The starting design was a 78-residue minibinder that laid a four-stranded sheet against its target, a bacterial tRNA-specific adenosine deaminase.

Target sequence: MQDRSVDESFMRIALQEANKAFDEGEIPVGAVIVLNDTVIASAHNTKERNGDPTAHAEINVIRAASLKLTKEEFARCTLYVTLEPCVMCAGALLQARFERIVFGTLDPRAGACWSLYRIPEDKRLPWRCKIQGGVLAVECKKILDDFFRLLRGGWRGGRAVEGGRLEID

Starting design: QGFEYEYIYAYEDEDYHLVVFFYLNPDGEYYADAFARPKSGGEAKAFRLPIEGLEAYKDPNSPESLAVAEEFFELAKQ

Folding the sequences together gives this model.
């Protein structure tokens, strides 16, 4: 189903995951895997918490869903992610054989689904994912802008690092 | 090093919902990118148009912004 209101509802769930990442001091990207209008898994970026440069929302949610789904079931899933997937993640989405990828805002610096490359739609590859961008794009961009504004302003906003107390000037 | 969109606007006509991104790309070029979603329920279409800068697009209702949106609606209908 490609109803706009349904896609927006699932993207709001991905945004809830992005907010969790935000509160953890991670770049606020969230993702949700949906099969037959049912949420199978949700996750967010944990790169810093895990000490793992590959622990993007897309990778985390695929690993969570793999505990629940067969390969055939993945081929019928839609991924919702708040930020356009990078090269690594676009490759992972193809490997998982998602039917459809829905993303919120563009990533002009690293985006591999439209901005720099169109990897999931490359006809030379053995699998292709359908692509939809711009779903709740304003909201998806805002949480990222807010996060990086806080980083540029130092710890002014009172965001605590994990496990610690931080003085705000 | 943020996600450096200058403007994101939503438009619609009788047949499409349109989201337009106006931005300076890291390659030094300015673009308007759009995703057009048919109200009838088909697959979205995506387009890119070069633009000359961002000043004219500060207002979603400026003549320049509306002209870009109109061009994307025409492309979506092809």

The binder's Phe21, Asp33 and Phe35 gathered around target Leu106, with the latter two also reaching Trp114. Binder Phe3 and Ile8 lay along the target helix that carries Val138, Lys141 and Phe148, while binder His17 and Arg37 met target Arg4. All structures and binding effects described here, however plausible, were computed rather than measured. Each variant was made from, and compared with, the best design up to that point, called the parent sequence.

The model suggested that replacing Arg37 with Phe left affinity far higher than before. On the binder's third strand, the arginine had formed a salt bridge with target Asp7 and hydrogen bonds with Gln2 and Gln132, but sat near the like charge of Arg100. Phenylalanine stayed against target Arg4 and added Gly134 and Val135 as the binder shifted position. Nonpolar packing and relief from repulsion probably outweighed the lost polar bonds. This variant became the parent sequence.

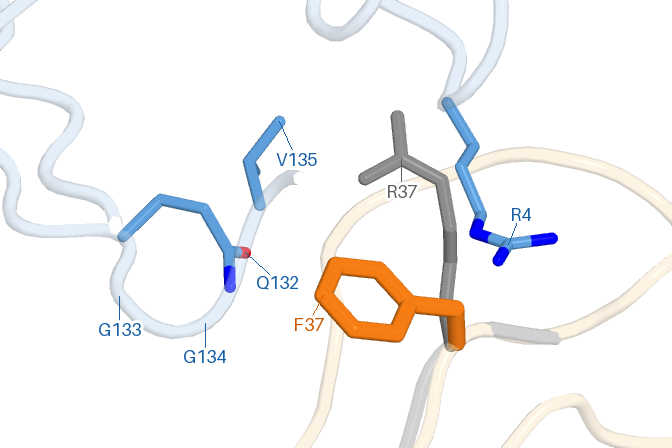
Arg37 to Phe, with the old binder overlaid on the new pose, the old side chain gray, the new one orange and target residues including Arg4, Gly134 and Val135 blue. Only one of the repeated predictions is pictured each time, with dashes for its possible hydrogen bonds; the text goes by what most predictions agree on, which may be fewer bonds.

The Tyr9 to Thr variant was predicted to associate about as readily as the parent sequence and was not kept. Neither side chain at this first-strand position made lasting contact with the target.

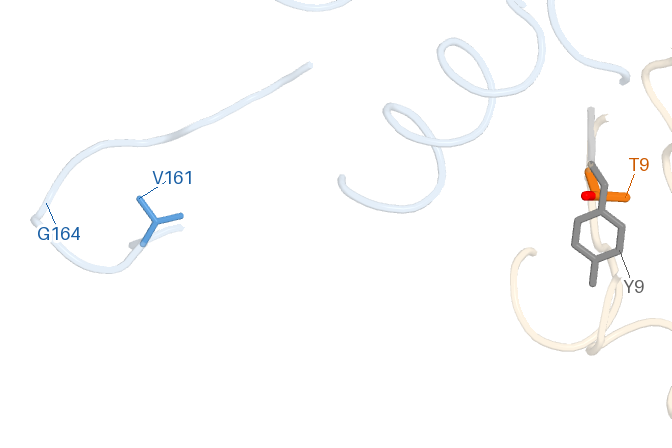
Tyr9 to Thr, shown with target Val161 and Gly164.

Modelled in the complex, the Ile8 to Asp variant seemed a far weaker binder and was dropped. Both side chains lay against target Val138 and Lys141, but binder Glu6 lost its salt bridge to that lysine. A carboxylate is costly to strip of water, which may explain its poor fit against this partly nonpolar helix surface.

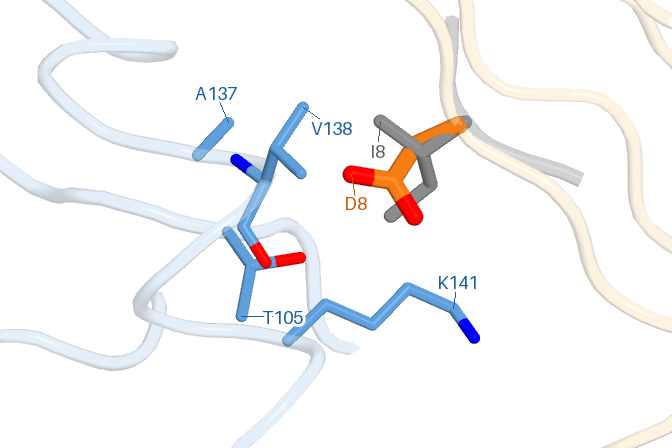
Ile8 to Asp, beside target Ala137, Val138 and Lys141.

With Glu6 to Met, binding was expected to be better. This first-strand replacement gave up the salt bridge to target Lys141, but kept touching that residue, formed a backbone hydrogen bond with it and reached Leu106 and Pro108. Binder Phe3 also gained contact with target Leu83 and Leu144 and a backbone hydrogen bond to Lys141. A flexible nonpolar chain apparently served better than a charge pair, and Met6 was carried forward.

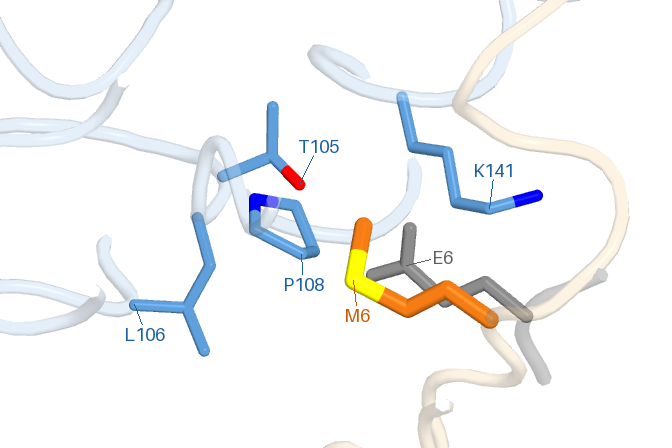
Glu6 to Met, among target Leu106, Pro108 and Lys141.

Gln1 to Glu together with Ala44 to Ser left predicted affinity about where it was. The binder's first residue went from grazing target Phe148 and Arg152 to resting on Phe148. Binder Ser44 hydrogen-bonded to target Gln132, as the alanine backbone already had. Neither loop replacement was kept.

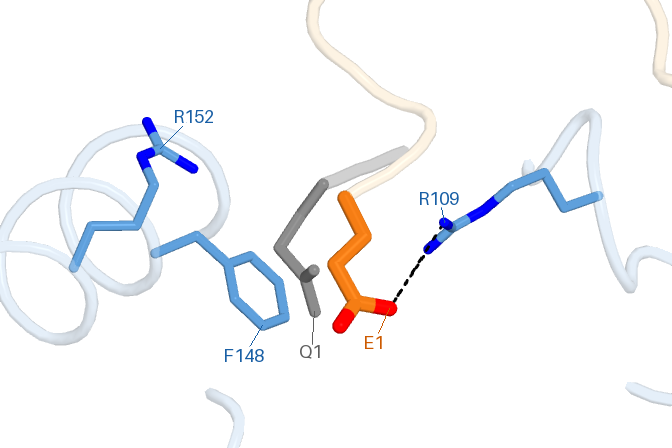
Gln1 to Glu, near target Phe148 and Arg152.

The Phe35 to Leu variant was computed to associate far less readily and was discarded. From the third strand, the ring had spanned target Leu106, Trp114, Gly133 and Gly134, whereas leucine reached only Gly133. Binder Phe21 and Tyr23 also lost some packing. Leucine was probably too small to cover this broad patch.

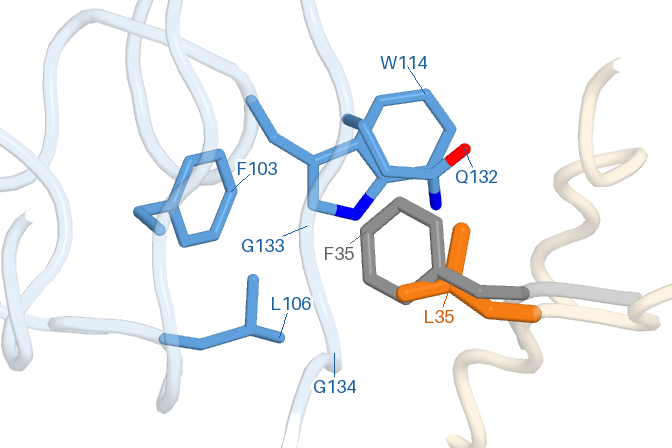
Phe35 to Leu, facing target Leu106, Trp114 and Gly133.

The variant combining Ile8 to Val and Ala10 to Glu appeared, in the model, to be a stronger binder. Valine preserved isoleucine's packing against target Ala137, Val138 and Lys141. Further along the first strand, glutamate reached target Val138 where alanine had made no lasting contact, although it approached the like charge of Glu139. The added packing may have helped, but neither replacement could be credited alone. Both entered the parent sequence.

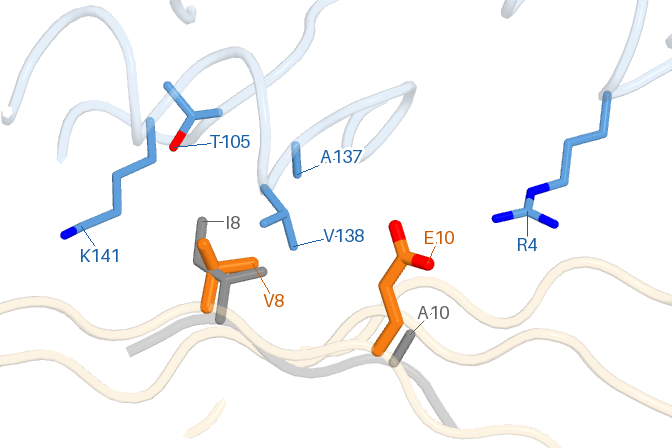
Ile8 to Val and Ala10 to Glu, with target Arg4, Ala137, Val138 and Lys141.

With Glu43 to Arg, predicted binding was comparable, and the parent sequence stood. This loop residue left target Gln2 and merely brushed Lys130 and Ile131. Tolerance of a reversed charge suggested that the position contributed little.

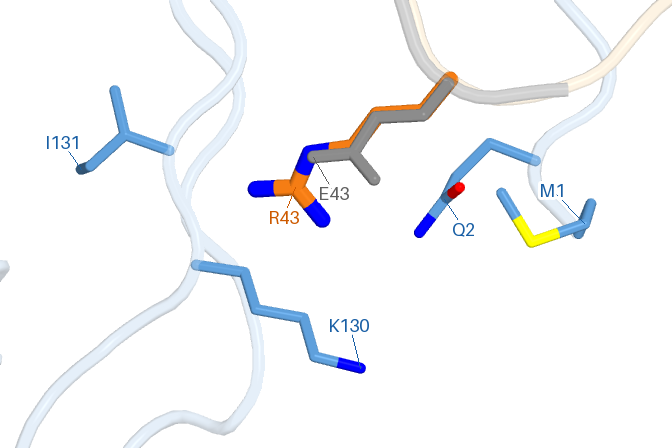
Glu43 to Arg, near target Gln2, Lys130 and Ile131.

The model put affinity far lower for Val8 to Asp combined with Phe37 to Leu, and neither was kept. Aspartate hydrogen-bonded to the backbone of target Val138 but lost Ala137 and Lys141. Leucine held on to target Arg4 while losing Gln132, Gly134 and Val135. Aspartate at position 8 had already scored poorly alone, so the cost of the smaller residue at 37 remained uncertain.

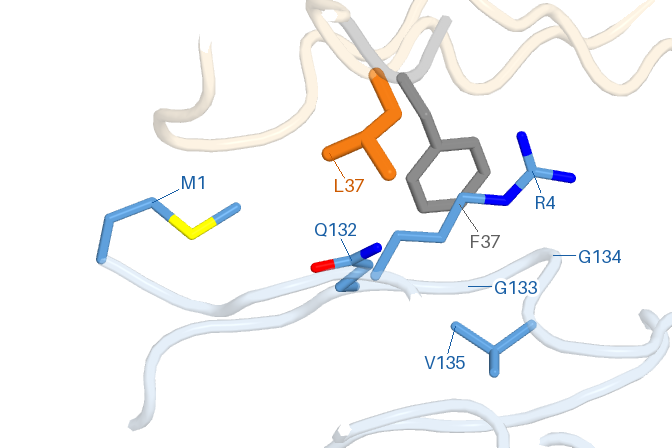
Phe37 to Leu, with target Arg4, Gln132, Gly134 and Val135.

The Phe21 to His variant was predicted to associate about as readily as the parent sequence. On the second strand, phenylalanine had touched target Thr105, Leu106, Gly134 and Ala137. Histidine packed only against Leu106, but hydrogen-bonded to its backbone and to Thr105. Polar bonds seemed to compensate for lost packing, and Phe21 stayed.

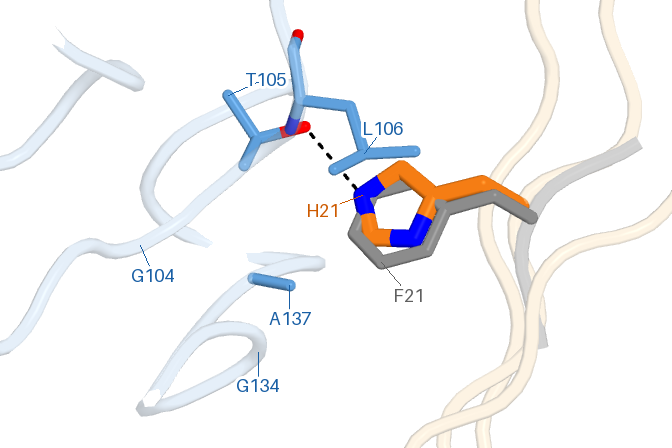
Phe21 to His, beside target Thr105, Leu106 and Ala137.

Modelled with Val8 to Glu and Glu43 to Ser, the binder seemed weaker, and the pair was set aside. Glu8 hydrogen-bonded to target Thr105 but lost Val138, while Ser43 hydrogen-bonded to target Gln2, which the old glutamate had touched. Given the earlier variants at both positions, the charge at 8 was the likelier cause, though it was not isolated.

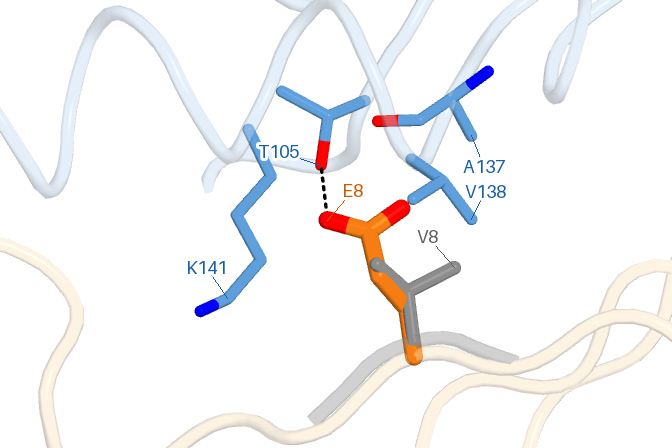
Val8 to Glu, among target Thr105, Val138 and Lys141.

With Phe3 to Lys and Ala46 to Gln, binding was expected to be poorer, and neither was retained. The binder's loop phenylalanine had nestled among target Leu83, Asp107, Leu144 and Phe148, whereas lysine found no stable partner. On the fourth strand, glutamine touched target Trp114 as alanine had. Loss of the ring's largely hydrophobic packing was the more plausible explanation.

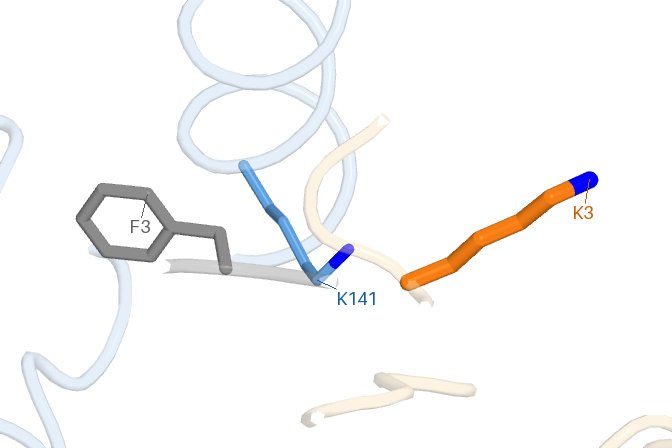
Phe3 to Lys, with the old binder overlaid on the new pose near target Lys141.

The model suggested that His17 to Tyr with Ala44 to Ser left affinity essentially unchanged, so the parent sequence remained. On the second strand, tyrosine lay against target Arg4 without histidine's hydrogen bond, while binder Glu10 left target Val138 to pair with that arginine. Serine turned a glancing contact with target Gln132 into a hydrogen bond. These small exchanges may have cancelled out.

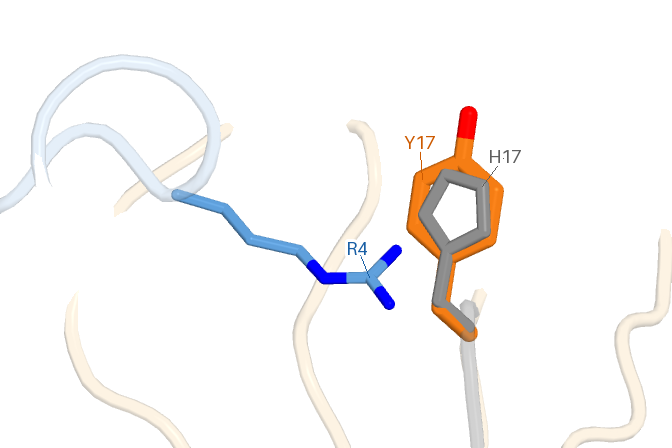
His17 to Tyr, against target Arg4.

The Met6 to Glu variant was computed to associate less readily, and methionine stayed. Glutamate kept contact with target Pro108 and the backbone hydrogen bond to Lys141, but no longer packed against Leu106 or Lys141. This reversal supported the idea that methionine's nonpolar contacts mattered.

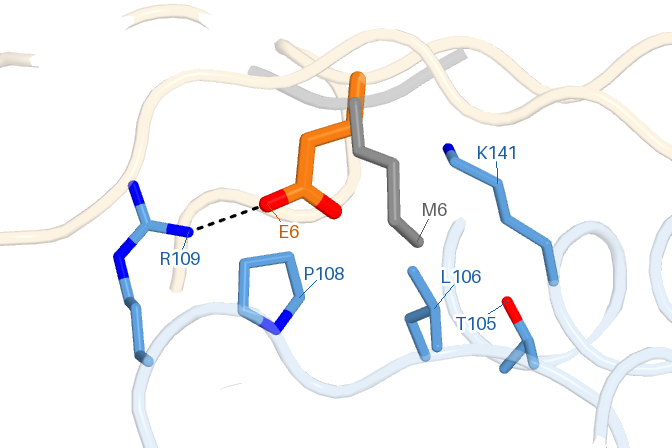
Met6 to Glu, beside target Leu106, Pro108 and Lys141.

The variant carrying His17 to Phe and Asp33 to Ser seemed no different as a binder in the model and was not adopted. Phenylalanine kept the packing against target Arg4 but not the hydrogen bond. On the third strand, serine lost aspartate's contact with target Leu106 yet still hydrogen-bonded to Trp114, suggesting that a charge was unnecessary there.

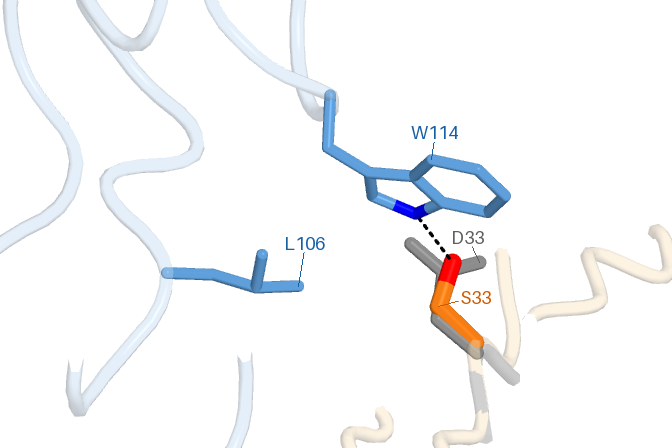
Asp33 to Ser, with target Leu106 and Trp114.

With Arg48 to Lys, binding was expected to be comparable, and arginine remained. From the fourth strand, it had hydrogen-bonded to the backbone of target Trp114 and Ser115, whereas lysine only skimmed Trp114. Those bonds apparently added little, perhaps because water could replace them.

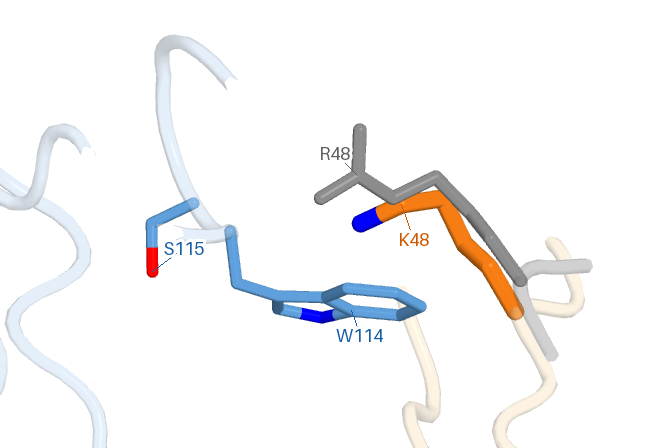
Arg48 to Lys, near target Trp114 and Ser115.

Pairing His17 to Tyr with Asp33 to Ser left computed affinity about level, and neither was carried forward. As before, the new ring rested on target Arg4 without a hydrogen bond, and serine preserved the bond to target Trp114 while losing Leu106. Both positions appeared to accept alternatives that filled a similar role.

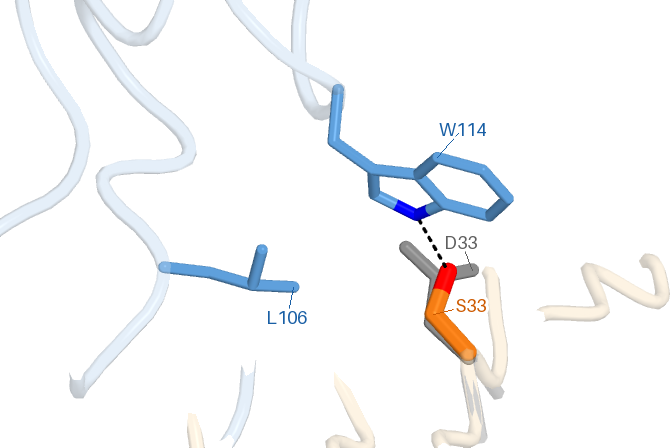
Asp33 to Ser in the Tyr17 variant, beside target Leu106 and Trp114.

The Phe35 to Trp variant was predicted to associate about as readily as the parent sequence, which was retained. Tryptophan still covered target Leu106, Trp114 and Gly133, exchanging Gly134 for Phe103. Set beside the leucine result, this suggested that the site needed a broad aromatic face but did not reward extra bulk.

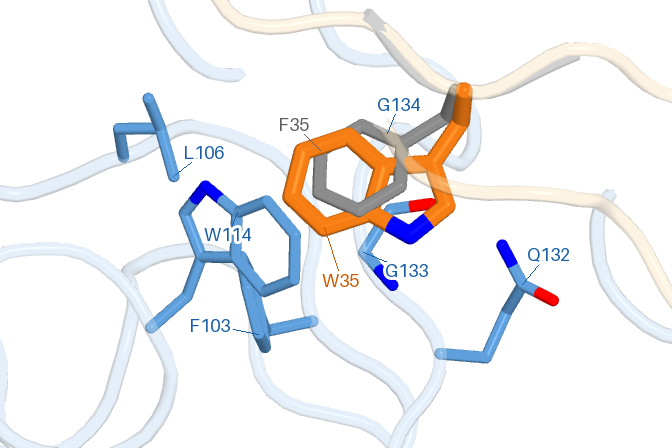
Phe35 to Trp, facing target Phe103, Leu106, Trp114 and Gly133.

The best design overall combined Glu6 to Met, Ile8 to Val, Ala10 to Glu and Arg37 to Phe. It was predicted to bind far better than the starting design, and its interface was modelled with confidence.

Final design: QGFEYMYVYEYEDEDYHLVVFFYLNPDGEYYADAFAFPKSGGEAKAFRLPIEGLEAYKDPNSPESLAVAEEFFELAKQ

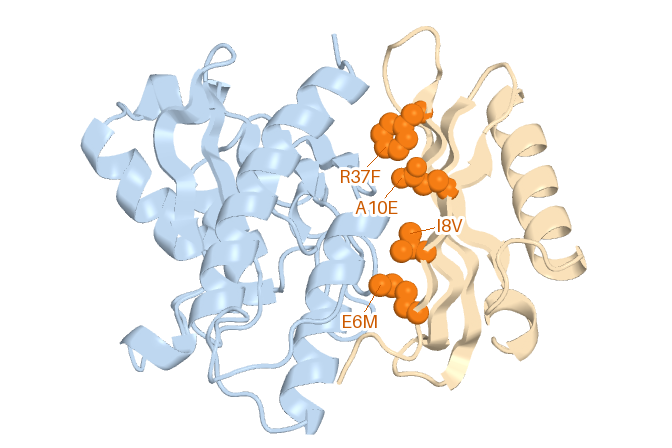
The final complex, with the target pale blue, the binder pale orange and side chains that differ from the start as orange spheres.

Against this target, the predictions favor a sheet that presents mainly nonpolar side chains. They favor phenylalanine at binder position 37 against target Arg4, Gly134 and Val135, and phenylalanine or tryptophan at 35 across target Leu106 and Trp114. Methionine suits position 6, between target Leu106, Pro108 and Lys141, and a branched nonpolar residue suits position 8 on the target helix, with Val8 and Glu10 the best pairing tried. Phenylalanine at 3, against target Leu144 and Phe148, probably matters too.

There appears to be more freedom at binder positions 17 and 21, which accepted other rings, at 33, where a small hydrogen-bonding residue sufficed, and at 1, 9, 43, 44 and 48. The predictions argue against acidic residues at 6 or 8, arginine at 37, leucine at 35 and probably lysine at 3. At positions 6 and 37 in particular, they prefer nonpolar packing even at the price of a salt bridge.